# Side-chain swaps in a minibinder against an acetyltransferase

The site on this acetyltransferase posed a mixed chemical problem: a binder had to cover aromatic rings and prolines displayed largely on loops, while accommodating charged side chains and exposed backbone nearby.

Target sequence: MEMKEFIAFCKEGYPIAGEDKELHGLLTQCSQEAMKITAELNGSYHEPEQVRELFCQLTGTEIDSSFLCFPPFYTDFGKNITIGKNVFLNTGCSFQDRGGIVIGDGTQIGMNVTMATLNHGFDQATRNTTYPFPIIIGKNVWIGSNATIAPGVTIGDNAVIGAGAVVTKDIPENAVAVGVPAKVIKYVQE

Starting 63-residue minibinder: SPEKRALALELARELAPQLEREGGPEFNAKIMARFKDDDGNLDQELYFAFLDFLHEEIRRRRQ

Computed backbone of the complex, before any changes:
């Protein structure tokens, strides 16, 4: 399997069995390439446009000129991140994105936010298999610093996630959710 | 469970044509939502089996 074909395989959302040496070899190669890009991104000062260009390399896509990120940024894959217009990522975000991360227009993400998109099987027979669980972040979402977003969570448009929250279930549009585990405490007014 | 695996296979065959055309994180999240109960809990056994069968079904259709 060629690298381009492997990236498409990951975007389509198929599991990777622990014994599959070819797929794990390709996955390791992707992770090494991503770490080379993030080492450059994080290792010295870059002007905002250069930060965006490094993200284009990291994701393998064109990212709108409105995108802003304050490094450092960390990922173990990079190629399954989709970033909308007017998105802001603050310092220290870490995305495990092989399972897919989509960030809608206008969303602002605080410092040190973690997103994970992979689960292992619970049984010993599937413990070494990774299953892709995409995270979808809607438009105009505000995610507070130090939040953790679990695999397979969808956060609706205009939602607010409190600082330090651990989001383990979908959050409806316009909801304000806080805590560990995050609970909806109110809705924002339009 | 044999019942969940049978259902997973049925769903994989039903949805494979759409996933071949439209597969990606956003569409896959919509599909995943069908495996969540009213409390937002994902039926992981069913969804894991679905992903395994989906991969096999798409490979079969491409032959």
């Amino acid at each position: 399997m060629e690298m381009k074909e492997f990236i498409a395989f990951c975007k389509e959302g198929y599991p990777i069995a622990g014994e599959d040496k070819e797929l794990h070899g390709l996955l390791t190669q992707c992770s090494q390439e991503a770490m080379k890009i993030t080492a450059e991104l994080n290792g010295s000062y870059h002007e905002p446009e250069q930060v965006r260009e490094l993200f284009c390399q990291l994701t393998g896509t064109e990212i709108d000129s409105s995108f802003l990120c304050f490094p450092p940024f960390y990922t173990d894959f990079g190629k399954n991140i989709t970033i909308g217009k007017n998105v802001f990522l603050n310092t220290g975000c870490s995305f495990q994105d092989r399972g897919g991360i989509v960030i809608g227009d206008g969303t602002q993400i605080g410092m040190n936010v973690t997103m994970a998109t992979l689960n292992h099987g619970f049984d010993q027979a599937t413990r070494n298999t990774t299953y892709p669980f995409p995270i979808i972040i809607g438009k105009n979402v505000w995610i507070g610093s130090n939040a953790t977003i679990a695999p397979g969570v969808t956060i609706g448009d205009n939602a607010v996630i409190g600082a330090g929250a651990v989001v383990t279930k979908d959050i409806p549009e316009n909801a304000v959710a806080v805590g560990v585990p995050a609970k909806v405490i109110k809705y924002v007014q339009e | 469970s044999p019942e969940k695996r049978a259902l997973a296979l049925e769903l994989a065959r039903e949805l494979a044509p759409q996933l071949e055309r439209e597969g990606g994180p956003e569409f896959n999240a919509k599909i995943m939502a069908r495996f969540k109960d009213d409390d937002g809990n994902l039926d992981q056994e069913l969804y894991f089996a679905f992903l395994d069968f989906l991969h096999e079904e798409i490979r079969r259709r491409r032959q």

The structures were computed, and each effect on binding was judged from a prediction of the interface, with nothing measured. Each round made swaps in the parent sequence, meaning the best binder so far, and only swaps from rounds with a predicted gain were carried forward. Residues belong to the binder unless assigned to the target.

## Helices 2 and 3 and the connecting loop

Round 1 changed glutamate 26 to tyrosine, and predicted affinity decreased sharply. Glu26 had rested against target Val102, but the variant could not be placed reliably on the target. A rigid ring may have been too bulky there.

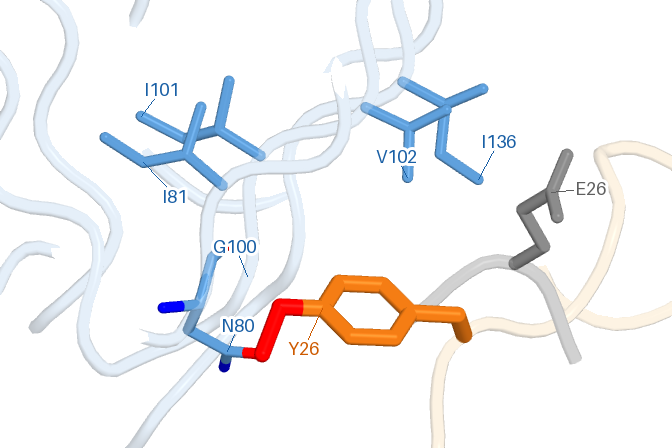
Glutamate 26 to tyrosine near target Gly100, Val102 and Ile136, with the old side chain gray, the new one orange and target residues blue. Here and below, any dashes link polar atoms that lie close in one sampled model; the description keeps to bonds found in a majority of the models.

Round 2 combined phenylalanine 48 to isoleucine with phenylalanine 53 to aspartate, for a large predicted gain, and both swaps were kept. Ile48 held on to target Tyr131 and Phe133 but gave up target Asn119, while Gln44 gained target Phe133 and Glu45 gained target Phe122. Neither residue at position 53 made a lasting contact. The smaller Ile48 may have let helix 3 settle better, although the swaps were not tested separately.

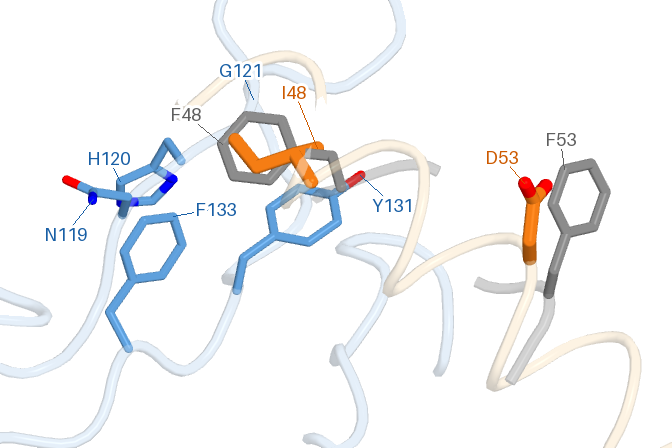
Phenylalanine 48 to isoleucine and phenylalanine 53 to aspartate, with target Asn119, Tyr131 and Phe133.

In round 3, methionine 32 to phenylalanine and isoleucine 48 to valine made the modelled interaction much weaker. Met32 had lain against target Phe133, Pro134 and Gly152, and no dependable complex emerged for the variant. Stiffening one side chain and shortening the other may have spoiled the fit around target Phe133, which both had touched.

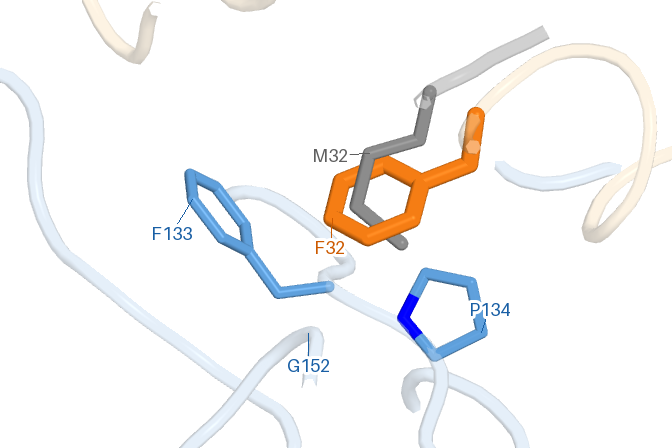
Methionine 32 to phenylalanine beside target Phe133, Pro134 and Gly152.

Round 4, lysine 36 to arginine with aspartate 39 to proline, was predicted to be harmful. Arg36 preserved the hydrogen bond to the backbone of target Gly152 and the salt bridge to target Asp170, but lost lysine's packing against that aspartate. Pro39 dropped a faint contact with target Lys169, to which Asn41 now hydrogen-bonded. Poorer packing or a proline-constrained loop could explain the loss.

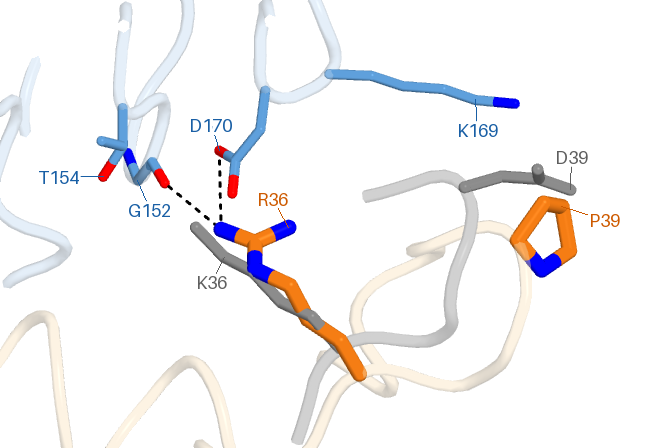
Lysine 36 to arginine and aspartate 39 to proline, with target Gly152, Lys169 and Asp170.

Alanine 29 to valine and histidine 55 to tyrosine left predicted affinity about the same in round 5, so the parent sequence stood. Val29 touched target Pro134 in addition to Ile136, and Tyr55 covered target Phe9, Tyr14 and Pro15 as histidine had. Leu51 slipped off target Pro15. Modest extra bulk appeared tolerable in this pairing.

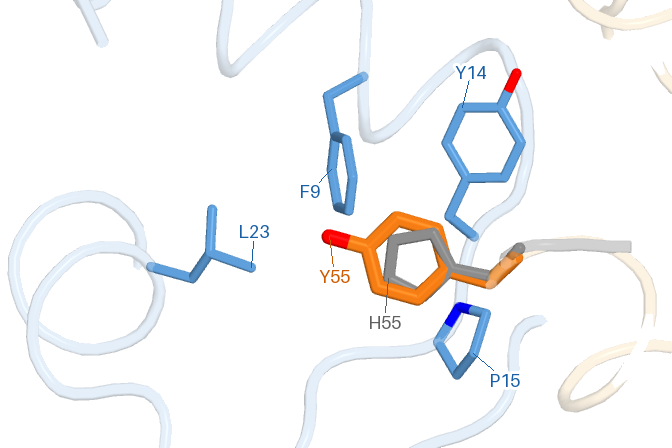
Histidine 55 to tyrosine beside target Phe9, Tyr14 and Pro15.

Round 6 changed alanine 29 to glycine and leucine 51 to valine, giving a predicted loss. Gly29 only grazed target Pro134 and Ile136, and Pro25 lost target Val102, while Val51 still reached target Pro15 and Tyr131. Glycine may have loosened helix 2, though valine, which also suits helices less well than leucine, could have contributed.

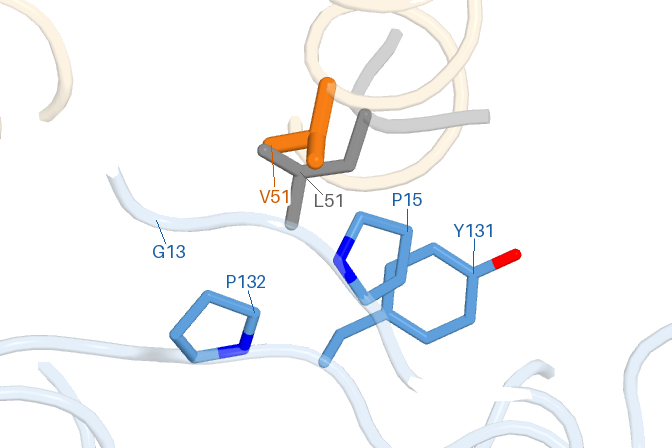
Leucine 51 to valine near target Pro15, Tyr131 and Pro132.

Round 7, glutamate 45 to methionine, was predicted to be harmless but offered no advantage and was not kept. Either side chain lay against target Phe122, suggesting that this contact did not need a charge. Leu51 again lost target Pro15.

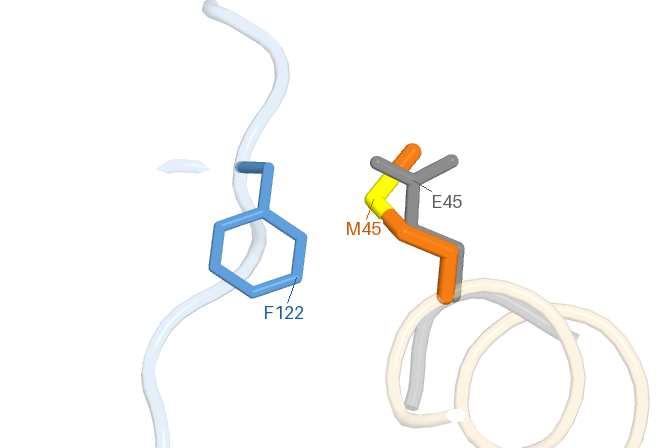
Glutamate 45 to methionine beside target Phe122.

## Polar contacts and neighboring hydrophobic packing

In round 8, asparagine 28 to tyrosine and asparagine 41 to tryptophan decreased predicted affinity. Tyr28 retained the hydrogen bond to the backbone of target Glu12 and added packing against target Glu12, Gly13 and Pro134. Trp41 covered target Thr168 and Lys169, where asparagine had only brushed the latter, and Leu51 lost target Pro15. These mostly expanded contacts did not explain the result.

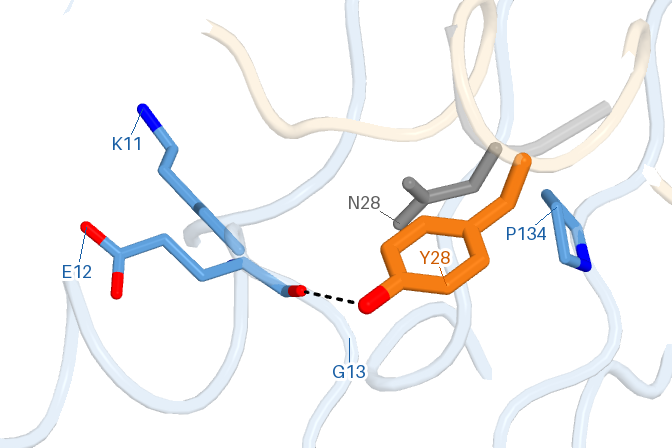
Asparagine 28 to tyrosine near target Glu12, Gly13 and Pro134.

Round 9 brought together asparagine 41 to histidine, leucine 51 to lysine and aspartate 52 to alanine, and the modelled interaction got weaker. Lys51 left target Pro15 and Tyr131 for target Tyr14 and the Glu12 backbone, while Ala52 lost aspartate's hydrogen bond and packing with target Tyr131. Gln44 and Glu45 also released target Phe122. His41 met target Lys169 and new hydrogen bonds formed elsewhere, but these apparently could not offset uncovering the aromatic rings.

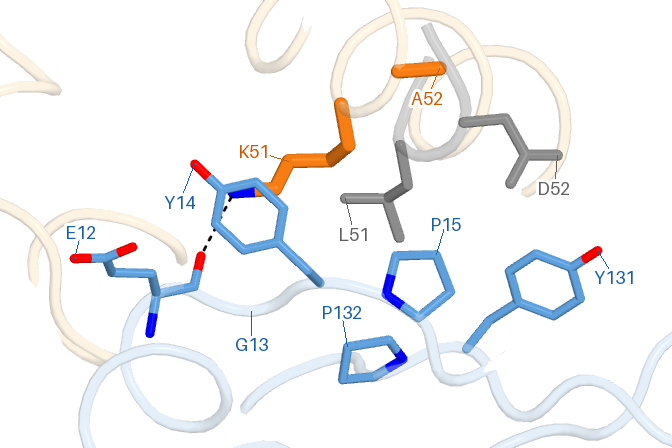
Leucine 51 to lysine and aspartate 52 to alanine, with target Glu12, Tyr14, Pro15 and Tyr131.

Methionine 32 to glycine, alone in round 10, produced a predicted loss. The position's contacts with target Phe133, Pro134 and Gly152 vanished, as did that of Leu51 with target Pro15. Methionine probably mattered both as a flexible nonpolar filler and as a better helix former than glycine.

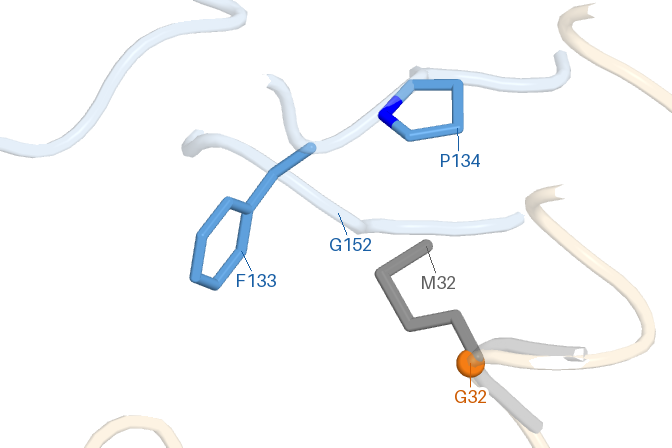
Methionine 32 to glycine beside target Phe133, Pro134 and Gly152.

Round 11 changed asparagine 28 to lysine, isoleucine 48 to tyrosine and aspartate 52 to leucine, and predicted affinity fell steeply. The binder's placement was too uncertain to read new contacts. Leucine could not reproduce the hydrogen bond from Asp52 to target Tyr131, and a ring at position 48 may have crowded target Phe133. The bond from Asn28 to target Glu12 was also at risk.

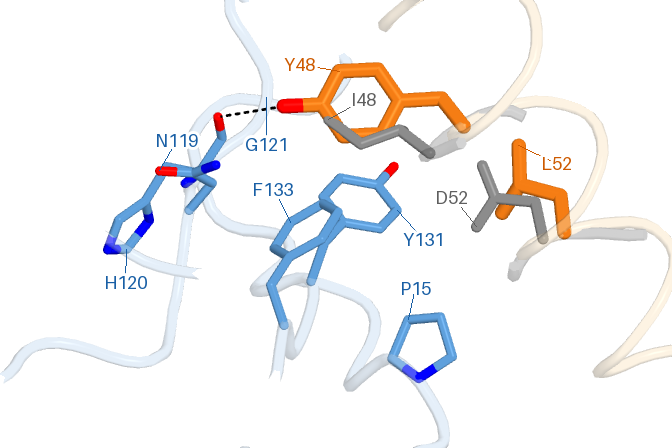
Isoleucine 48 to tyrosine and aspartate 52 to leucine, with target Asn119, Tyr131 and Phe133.

In round 12, glycine 24 to glutamate, alanine 29 to tyrosine and lysine 36 to arginine were predicted to be very harmful. No credible bound arrangement was found. Gly24 had only skimmed target Lys11 and Glu12, whereas Ala29 sat against target Ile136, in a space that had accepted valine but perhaps could not hold tyrosine. Arg36 had also featured in an earlier predicted loss, so the cause remained open.

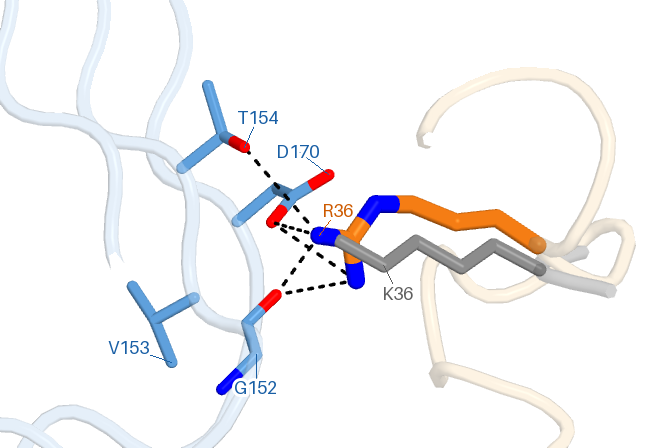
Lysine 36 to arginine near target Gly152 and Asp170.

## The surface around target Tyr14 and the flanking contacts

Round 13 changed isoleucine 58 to lysine; predicted affinity increased, and the swap entered the parent sequence. Lys58 kept the contact with target Tyr14 and also reached target Phe9, although Leu51 lost target Pro15. A long chain with a positive tip can lie favorably across aromatic rings, which plausibly explained the gain.

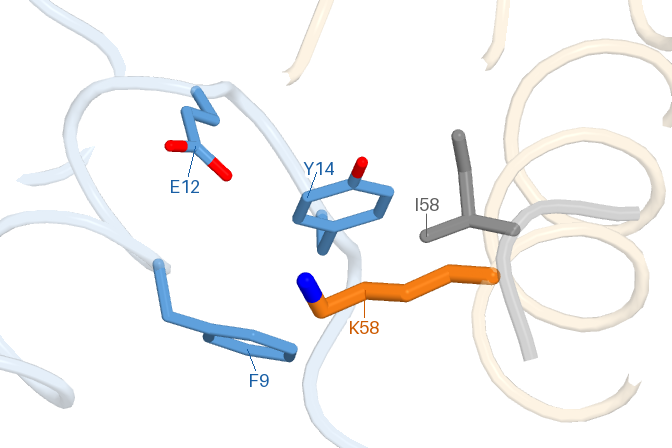
Isoleucine 58 to lysine beside target Phe9, Glu12 and Tyr14.

Glycine 24 to glutamine, tyrosine 47 to valine and lysine 58 to valine gave a large predicted loss in round 14. Val58 retained target Tyr14 but not Phe9, Val47 offered target Phe133 a smaller surface, and Gln24 scarcely reached target Lys11. Met32 also lost target Gly152. Placing short, branched side chains in helix 3 may have reduced both coverage and helix stability.

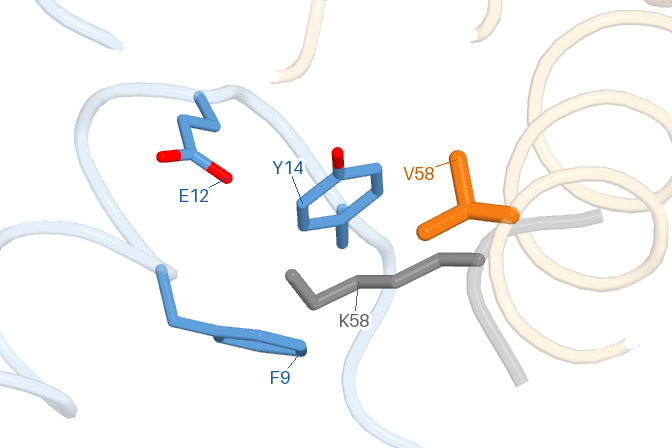
Lysine 58 to valine beside target Phe9, Glu12 and Tyr14.

Round 15, comprising leucine 19 to isoleucine, glutamate 20 to arginine and leucine 42 to alanine, was predicted to be helpful, and all three swaps were kept. Ile19 retained target Glu12 but left target Tyr14, which Leu54 now contacted, while Ala42 gave up target Phe133. Arg20, like glutamate before it, only brushed target Glu12 and Tyr14. The contacts offered no clear explanation, though reversing the charge near target Glu12 may have helped.

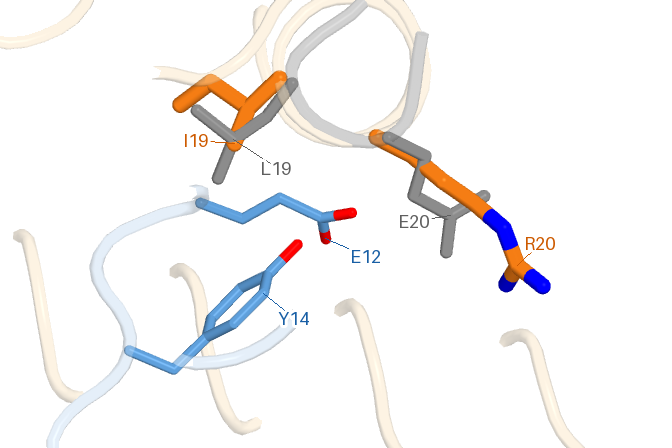
Leucine 19 to isoleucine and glutamate 20 to arginine, with target Glu12 and Tyr14.

In round 16, lysine 36 to leucine, glycine 40 to asparagine and histidine 55 to lysine weakened the modelled interaction. Leu36 lost the hydrogen bond to target Gly152 and the salt bridge to target Asp170, and Asn40 lost glycine's backbone hydrogen bond to that aspartate. Lys55 hydrogen-bonded to the backbone of target Pro15 but abandoned target Phe9 and Tyr14. Releasing the loop, uncovering the rings or both could have been responsible.

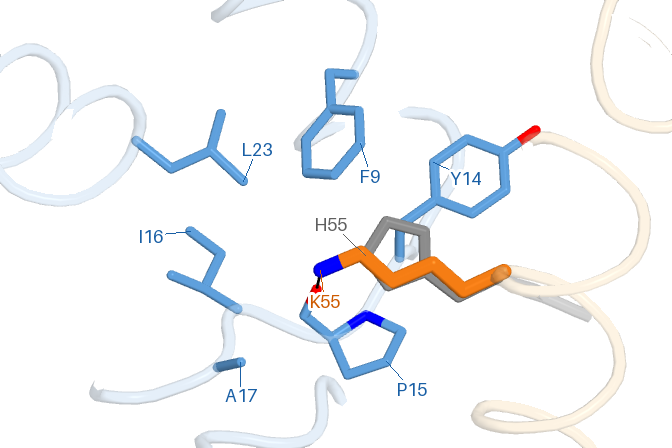
Histidine 55 to lysine near target Phe9, Tyr14 and Pro15.

Round 17 changed methionine 32 to isoleucine, leucine 51 to glycine and arginine 62 to lysine, and predicted affinity decreased greatly. No trustworthy complex was available to inspect. Leu51 had covered target Tyr131 and Pro132, and Arg62 had formed a salt bridge with target Glu5. Branching at position 32, a mid-helix glycine and a shorter basic side chain could each have contributed.

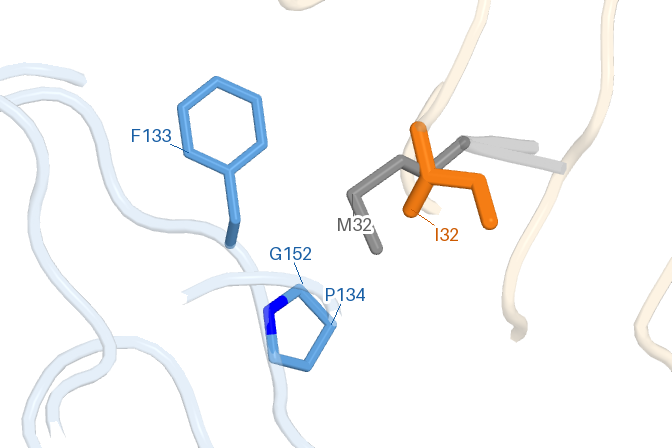
Methionine 32 to isoleucine beside target Phe133, Pro134 and Gly152.

## The interface as a whole

The best design came from round 15 and showed a large predicted gain over the start. It carried Ile19, Arg20, Ala42, Ile48, Asp53 and Lys58.

Final sequence: SPEKRALALELARELAPQIRREGGPEFNAKIMARFKDDDGNADQELYIAFLDDLHEEKRRRRQ

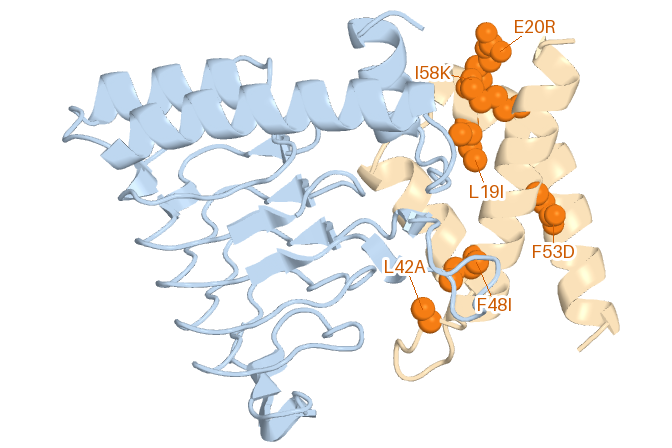
The final complex, with the target pale blue, the binder pale orange and side chains that differ from the start as orange spheres.

The predictions favored nonpolar cover of the target's Tyr131 to Pro134 stretch by a flexible Met32, an aromatic Tyr47 and aliphatic Ile48 and Leu51, with a small residue at position 29 facing target Ile136. Against target Phe9 and Tyr14, they favored a ring at position 55 and a long lysine at 58. The preferred polar links joined Lys36 and Gly40 to target Asp170, Asn28 to the backbone of target Glu12, Asp52 to target Tyr131, and Arg62 to target Glu5.

Single swaps argued against tyrosine at position 26 and glycine at 32, while position 45 tolerated methionine. Less certainly, combined swaps argued against large rings at 29, 32 or 48, further glycines in the helices, and replacing Lys36 or Asp52. Overall, the predictions favored side chains of suitable size and reach over added bulk.